The target was the S1 motif domain of ribonuclease E from Mycobacterium tuberculosis.

Target sequence: GNIYLGIVQNVLPSMEAAFVDIGRGRNGVLYAGEVNWDAAGLGGADRKIEQALKPGDYVVVQVSKDPVGHKGARLTTQ

Starting nanobody, numbered sequentially along the chain: EVQLVESGGGVVQPGGSLRLSCVASRIDFSESYMAWYRQTPGNQRDWLATILDDGGTYYADSVKGRFTVSRDNAKNTVYLQMNSLRPEDTALYYCRDEFDGYWGQGTLVTVSS

In silico complex, binder last:
């Protein structure tokens, strides 16, 4: 999928996900399982979405699943 | 235009309960991820709870066990049941569709003796 420079809108620790504005009308969702932890410099117990991202951060993301209906794209940093 | 309208706020004593409602229009509510946030003056909005389209729920640690999010898709409504309220729960409460990113106007909850 296409690559975007996104802006983190919110980080939901217990959902293990973040919502990211990629400039496409609807936020995409970045799940913790789609984060490149090595690139983020995080290992072990520090591999939590709130350790990698905070609201307002810029993040390079790639669409891993196109939007379906109301749901926005699924994103990855891998 | 997406429109989110929160209601049910008010003044309540510590230990009390309130139920907030948020009615959504002009969205595909049954496929939405609906969430509750709150904001105190001078601070950013804090995430509290999210309910997915399939009914799965997630909570911030600060409210887990005290707050319950639920939805009624027939009424395009998401609820927040708040129990065991504390003075630090005093805030303006907002609902949000996490994919659309729109905010409602908020409903004020004041917890004081």
């Amino acid at each position: 999928g296409n690559i975007y420079l996104g802006i983190v809108q919110n980080v939901l620790p217990s959902m293990e996900a973040a919502f990211v504005d990629i400039g496409r009308g609807r936020n995409g969702v970045l799940y913790a399982g789609e984060v490149n932890w090595d690139a983020a410099g995080l290992g072990g117990a520090d591999r939590k979405i709130e350790q990698a991202l905070k609201p307002g951060d810029y993040v390079v993301v790639q669409v891993s699943k196109d939007p379906v209906g109301h749901k926005g794209a699924r994103l990855t940093t891998q | 235009e997406v429109q989110l309208v929160e209601s049910g706020g008010g003044v309540v004593q510590p230990g009390g309960s309130l139920r907030l409602s948020c009615v959504a229009s002009r969205i595909d509510f049954s496929e939405s991820y609906m969430a509750w946030y709150r904001q105190t003056p001078g601070n950013q909005r804090d995430w509290l709870a999210t309910i997915l389209d399939d009914g799965g729920t997630y909570y911030a640690d600060s409210v887990k066990g005290r707050f319950t999010v639920s939805r009624d898709n027939a009424k395009n409504t998401v609820y927040l049941q708040m129990n065991s309220l504390r003075p630090e729960d005093t805030a303006l409460y907002y609902c949000r569709d996490e994919f659309d990113g729109y905010w409602g106007q908020g409903t004020l909850v004041t917890v004081s003796s």

All structures and binding outcomes below were computed, and none has been checked by experiment.

The first trial made the mutation F99L in CDR3 of the nanobody. F99 lay against target residues F19, V29, H70, K71 and G72, and its backbone was hydrogen-bonded to that of target N27. Weaker binding was computed for F99L. Leucine kept the backbone bond and F19 and reached target R26, but left the rest of the patch, while binder Y33 and D97 also lost contacts. The smaller side chain probably could not span this surface.

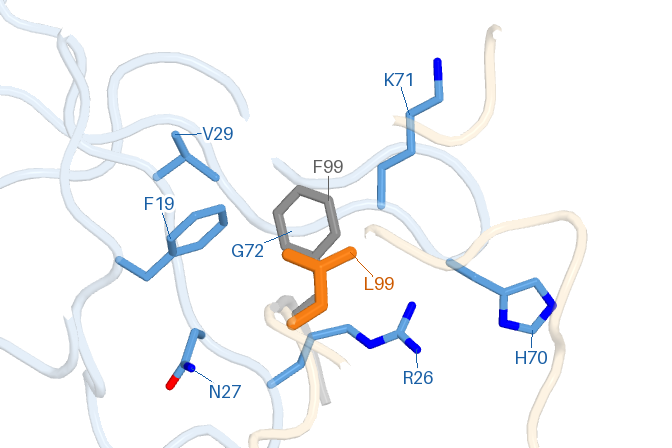
F99L, with the old side chain in gray, the new one in orange and target residues, including F19, V29 and H70, in blue. In every panel, a dashed line is a polar contact in that particular model; some don't hold up in repeat predictions, and the text doesn't count them.

D53T, in CDR2, replaced an aspartate that formed a salt bridge with target K71. For this variant, the predicted strength of binding fell. The threonine could not be placed reliably, so loss of the charge pair is only a plausible explanation.

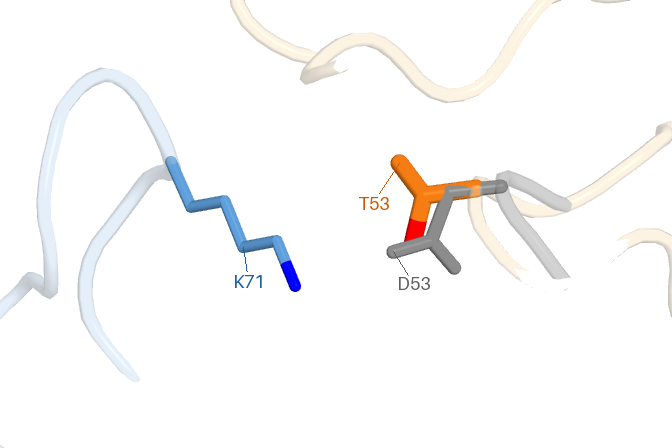
D53T beside target K71.

D28L altered a CDR1 aspartate that rested against target H70. For binding, the mutation was predicted to be about neutral, and it was not kept. Leucine also touched H70, suggesting that this contact did not depend on charge.

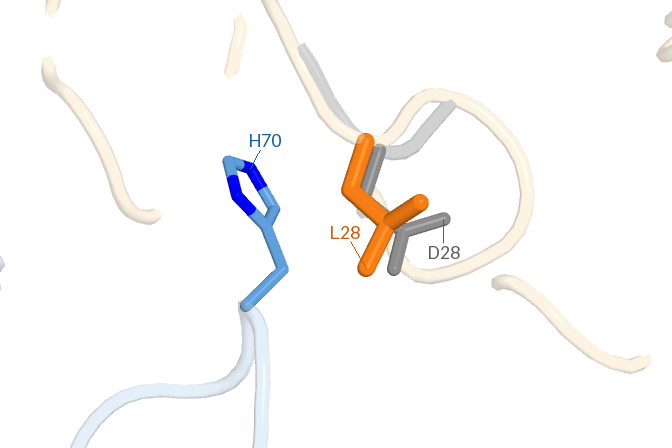
D28L beside target H70.

F99I returned to the phenylalanine lying across target F19, V29 and the H70 to G72 loop. It was expected to weaken the complex. Isoleucine retained the backbone bond and target F19, K71 and G72, and added R26, but lost V29 and H70. As with leucine, a branched aliphatic group seemed a poor substitute for a broad ring.

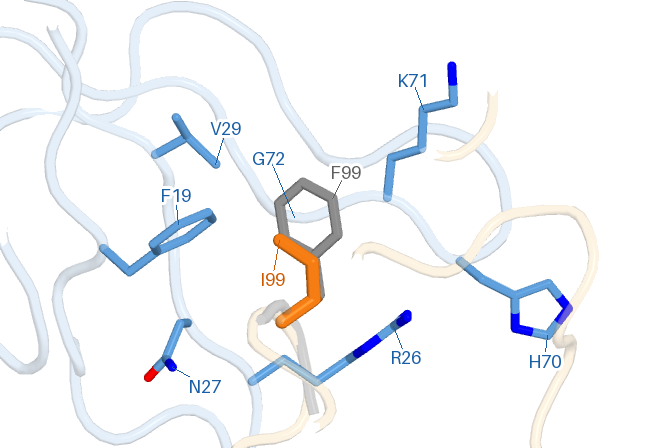
F99I among target F19, R26, V29, H70, K71 and G72.

F99W placed tryptophan at the same site, where phenylalanine bridged the target's strands and loop. Tighter binding was computed, and this design became the parent. Tryptophan preserved all the contacts of phenylalanine and also lay against target N27 and G28, although binder Y33 lost touch with target K71. The larger ring system probably covered the patch more completely.

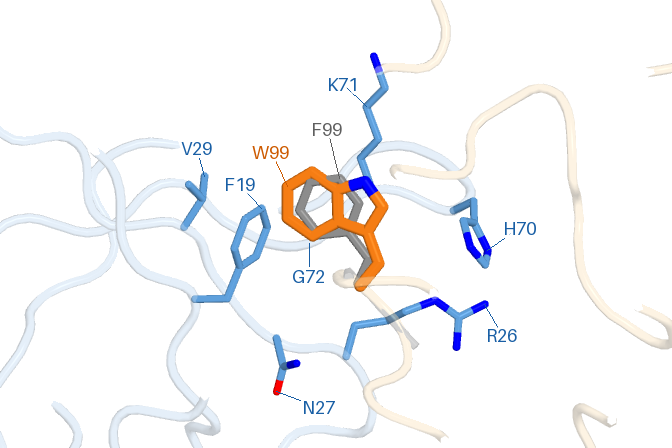
F99W among target F19, N27, V29, H70, K71 and G72.

E98I changed the neighboring CDR3 glutamate, which hydrogen-bonded to target N10, touched F19 and bonded to N27 through its backbone. For this variant, the predicted strength of binding dropped sharply. Isoleucine kept the F19 and N27 interactions but lost the bond to N10, and binder D97 lost its bond to target H70. A nonpolar side chain was apparently ill suited to the amide of N10.

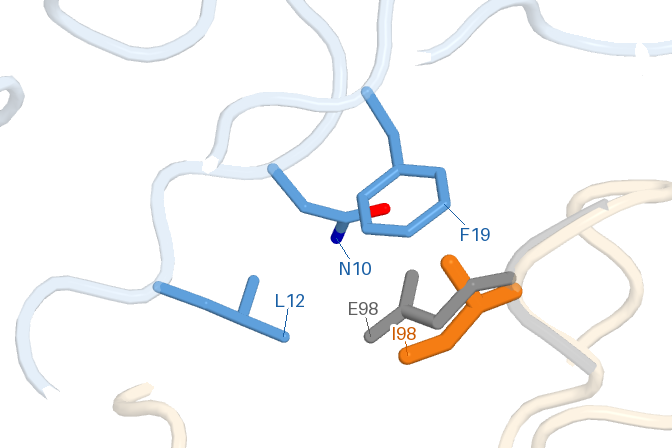
E98I near target N10, L12 and F19.

E31H replaced a CDR1 glutamate that lay against target H70 and hydrogen-bonded to its backbone. For binding, the mutation was predicted to be detrimental. Histidine stayed in contact with H70 without the hydrogen bond. Its ring may have fitted this loop poorly, although the contacts alone did not establish a cause.

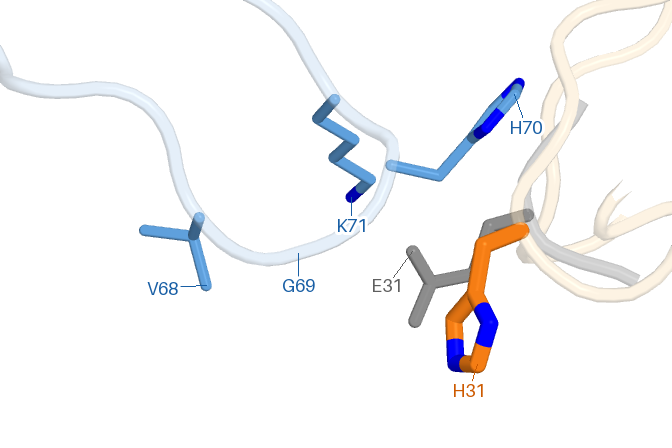
E31H beside target V68, G69, H70 and K71.

T50V altered a CDR2 threonine in contact with target L12. The mutation was expected to strengthen the complex and was carried forward with F99W. Valine touched the same leucine, and no other contact changed. Exchanging a hydroxyl for a methyl group preserves shape while removing polarity, which probably suited this hydrophobic partner.

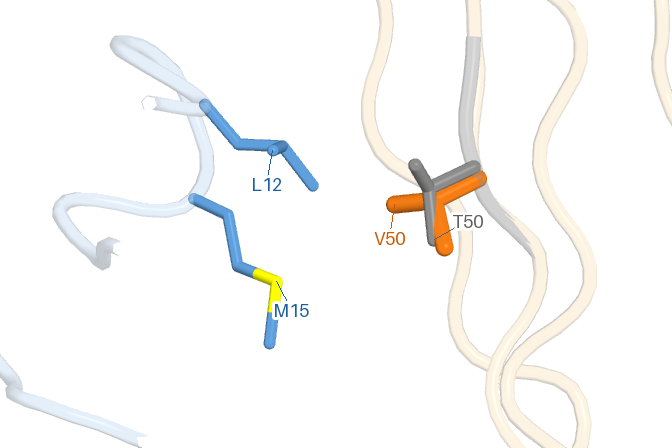
T50V near target L12 and M15.

R96L replaced a CDR3 arginine that only grazed target N10. Much tighter binding was computed, and the mutation joined the parent. Leucine was equally marginal to N10, but contacts appeared elsewhere: binder Y33, W47 and E98 reached target K71, S14 and L12, respectively. The benefit was therefore probably indirect, with removal of a long, charged side chain perhaps letting the surrounding residues settle closer to the target.

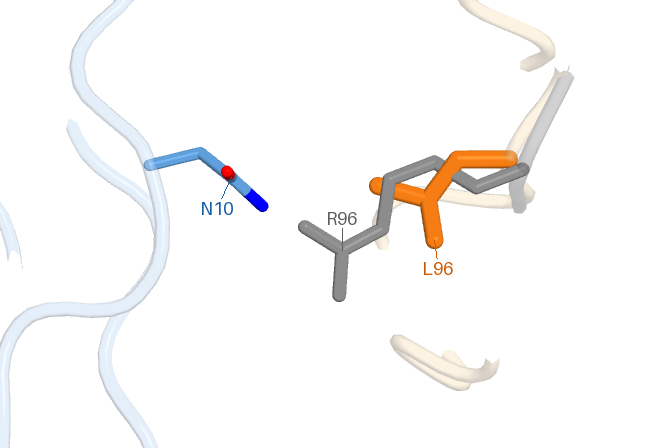
R96L near target N10.

D28L was then tried in this new parent, where the aspartate still touched target H70. For the variant, the predicted strength of binding stayed about the same, and D28 was retained. Leucine again preserved the contact, supporting the view that either side chain could serve here.

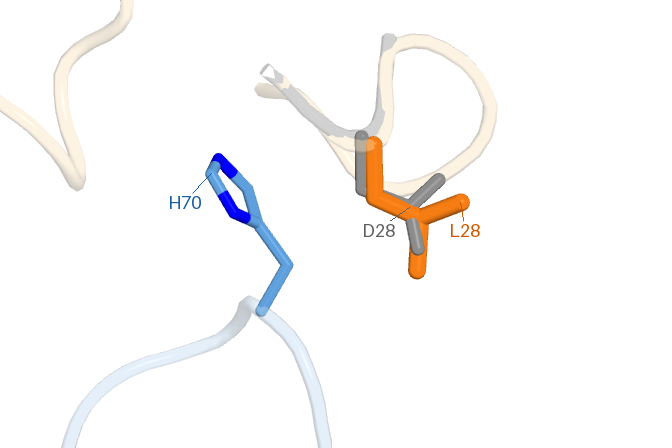
D28L and the adjacent target H70.

W99I removed the tryptophan that covered target F19, N27 to V29 and H70 to G72. For binding, it was predicted to be strongly detrimental. Isoleucine kept the backbone bond but touched only target F19, R26 and G72, and binder Y33, D97 and E98 also lost interactions. The large ring seemed both to cover the target and to support nearby binder residues.

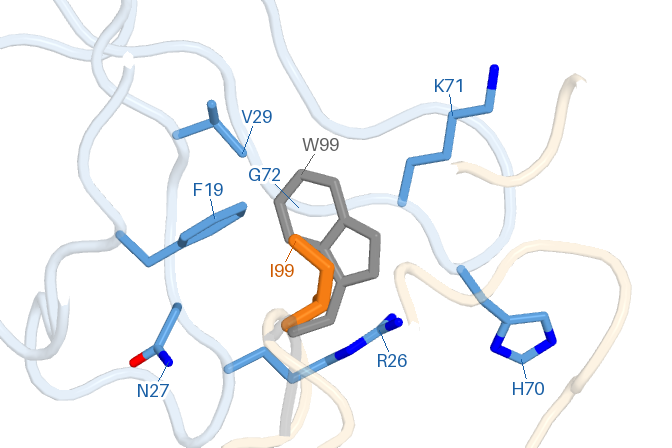
W99I among target F19, R26, N27, V29, H70 and G72.

E98R reversed the charge of the glutamate, which now touched target L12 as well as F19 and still bonded to N10 and N27. The mutation was expected to weaken the complex greatly. Arginine kept those hydrogen bonds and lay against N10 and F19, but lost L12, while binder Y33, W47 and W99 also gave up contacts. Bonding to N10 thus appeared insufficient, and the size or charge of glutamate probably mattered too.

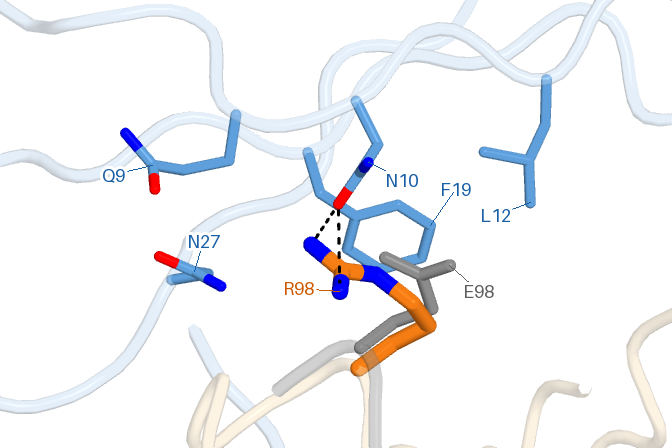
E98R near target Q9, N10, L12, F19 and N27.

W99N put a small amide in place of the ring stretching from target F19 to the H70 loop. Much weaker binding was computed. Asparagine retained only the backbone bond to target N27. Binder E31 and D97 lost their hydrogen bonds to target H70, although binder D28 gained such a bond. Backbone pairing apparently could not compensate for the missing aromatic surface.

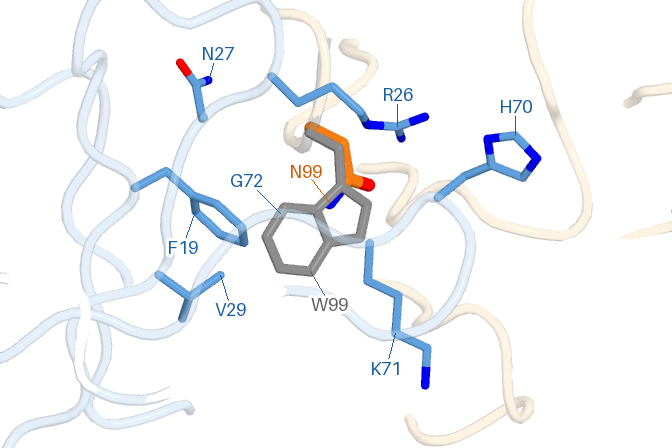
W99N among target F19, N27, V29, H70, K71 and G72.

E98W introduced a bulky aromatic group where glutamate met target N10, L12, F19 and N27. For this variant, the predicted strength of binding fell steeply. The position of the tryptophan was too uncertain for its contacts to explain the result. Taken with isoleucine and arginine, it suggested a site with narrow requirements for shape and charge.

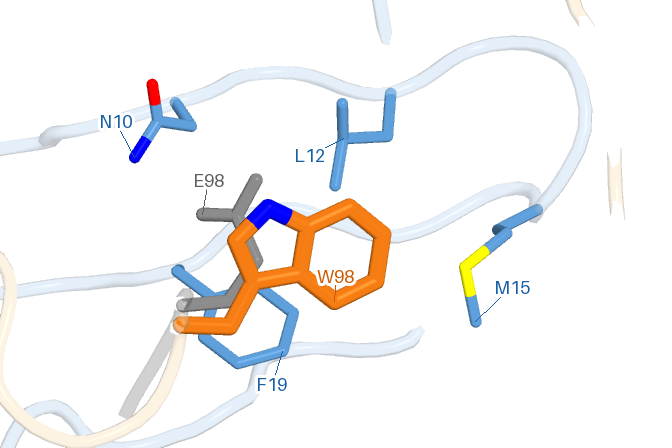
E98W near target N10, L12, M15 and F19.

D100K reversed the charge of a CDR3 aspartate that formed a salt bridge with target R26. For binding, the mutation was predicted to be detrimental. Lysine merely brushed target G25 and N27, and binder Y33, D97 and W99 lost interactions, though binder E31 reached target G69. The likely cause was the exchange of an attractive charge pair for like charges.

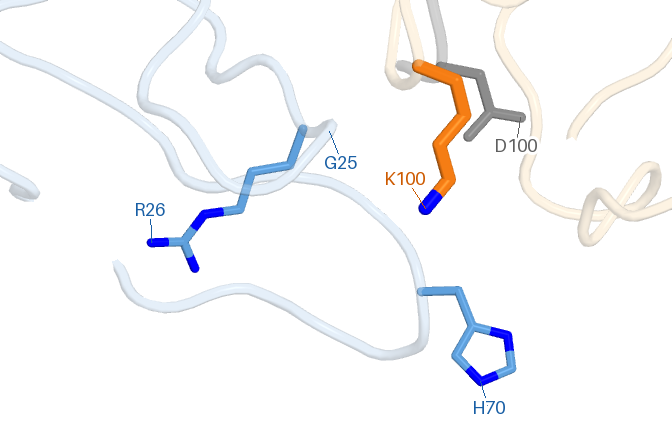
D100K near target G25, R26 and H70.

Y58D replaced a CDR2 tyrosine that leaned on target M15. It was expected to weaken the complex substantially. Aspartate touched target S14 and hydrogen-bonded to the backbone of M15. These polar interactions probably did not repay the loss of aromatic contact with methionine or the cost of drawing a charge out of water.

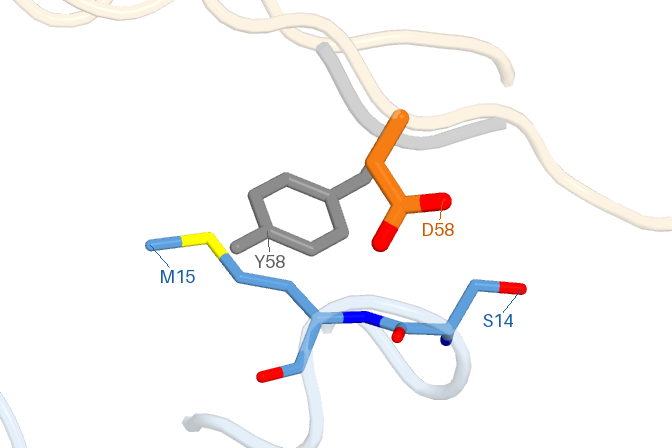
Y58D beside target S14 and M15.

E31K reversed the charge of the CDR1 glutamate that touched target H70 and bonded to its backbone. Essentially unaltered binding was computed, and the parent was retained. Lysine kept the contact but not the hydrogen bond, as histidine had in an earlier parent. The bond therefore seemed dispensable. The contacts did not explain the differing outcomes, although a flexible chain may be easier to accommodate than a ring.

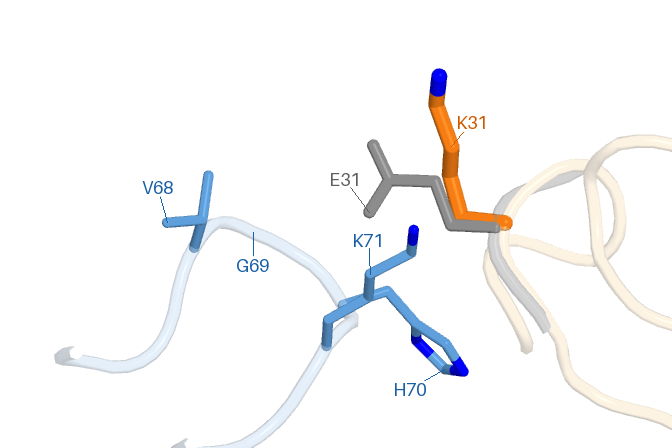
E31K beside target V68, G69, H70 and K71.

The best design overall was T50V/R96L/F99W, which had a confidently modelled interface and was predicted to bind far better than the starting nanobody.

Final sequence: EVQLVESGGGVVQPGGSLRLSCVASRIDFSESYMAWYRQTPGNQRDWLAVILDDGGTYYADSVKGRFTVSRDNAKNTVYLQMNSLRPEDTALYYCLDEWDGYWGQGTLVTVSS

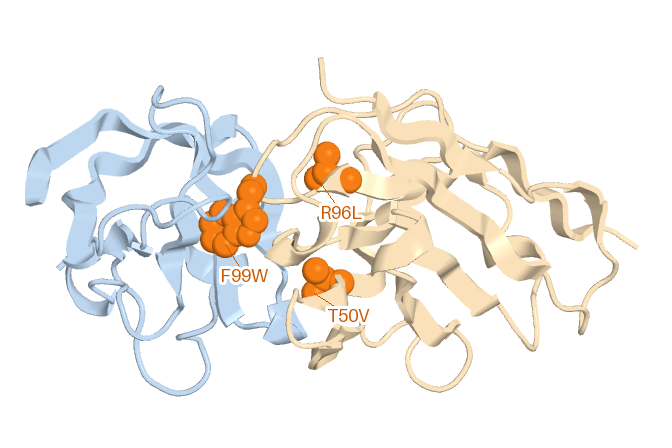
The whole final complex, with the target in pale blue, the binder in pale orange and the side chains of T50V/R96L/F99W as orange spheres.

Against this target, the predictions favored a large aromatic residue at binder position 99, covering target F19, N27 to V29 and H70 to G72, with tryptophan preferred to phenylalanine. They favored glutamate at 98, facing target N10, and aspartates at 53 and 100, opposite target K71 and R26. Target L12 and M15 were best matched by valine at binder position 50 and tyrosine at 58, while leucine was strongly preferred to arginine at 96 despite scarcely meeting the target. Binder Y33, Y37, W47, L52, Y59 and D97 also formed part of the interface but were never varied. Position 28 tolerated leucine, and 31 tolerated lysine. The predictions argued against smaller, nonaromatic residues at 99, nonpolar, bulky or positive replacements at 98, aspartate at 58, histidine at 31, and removal of the negative charge at 53 or 100.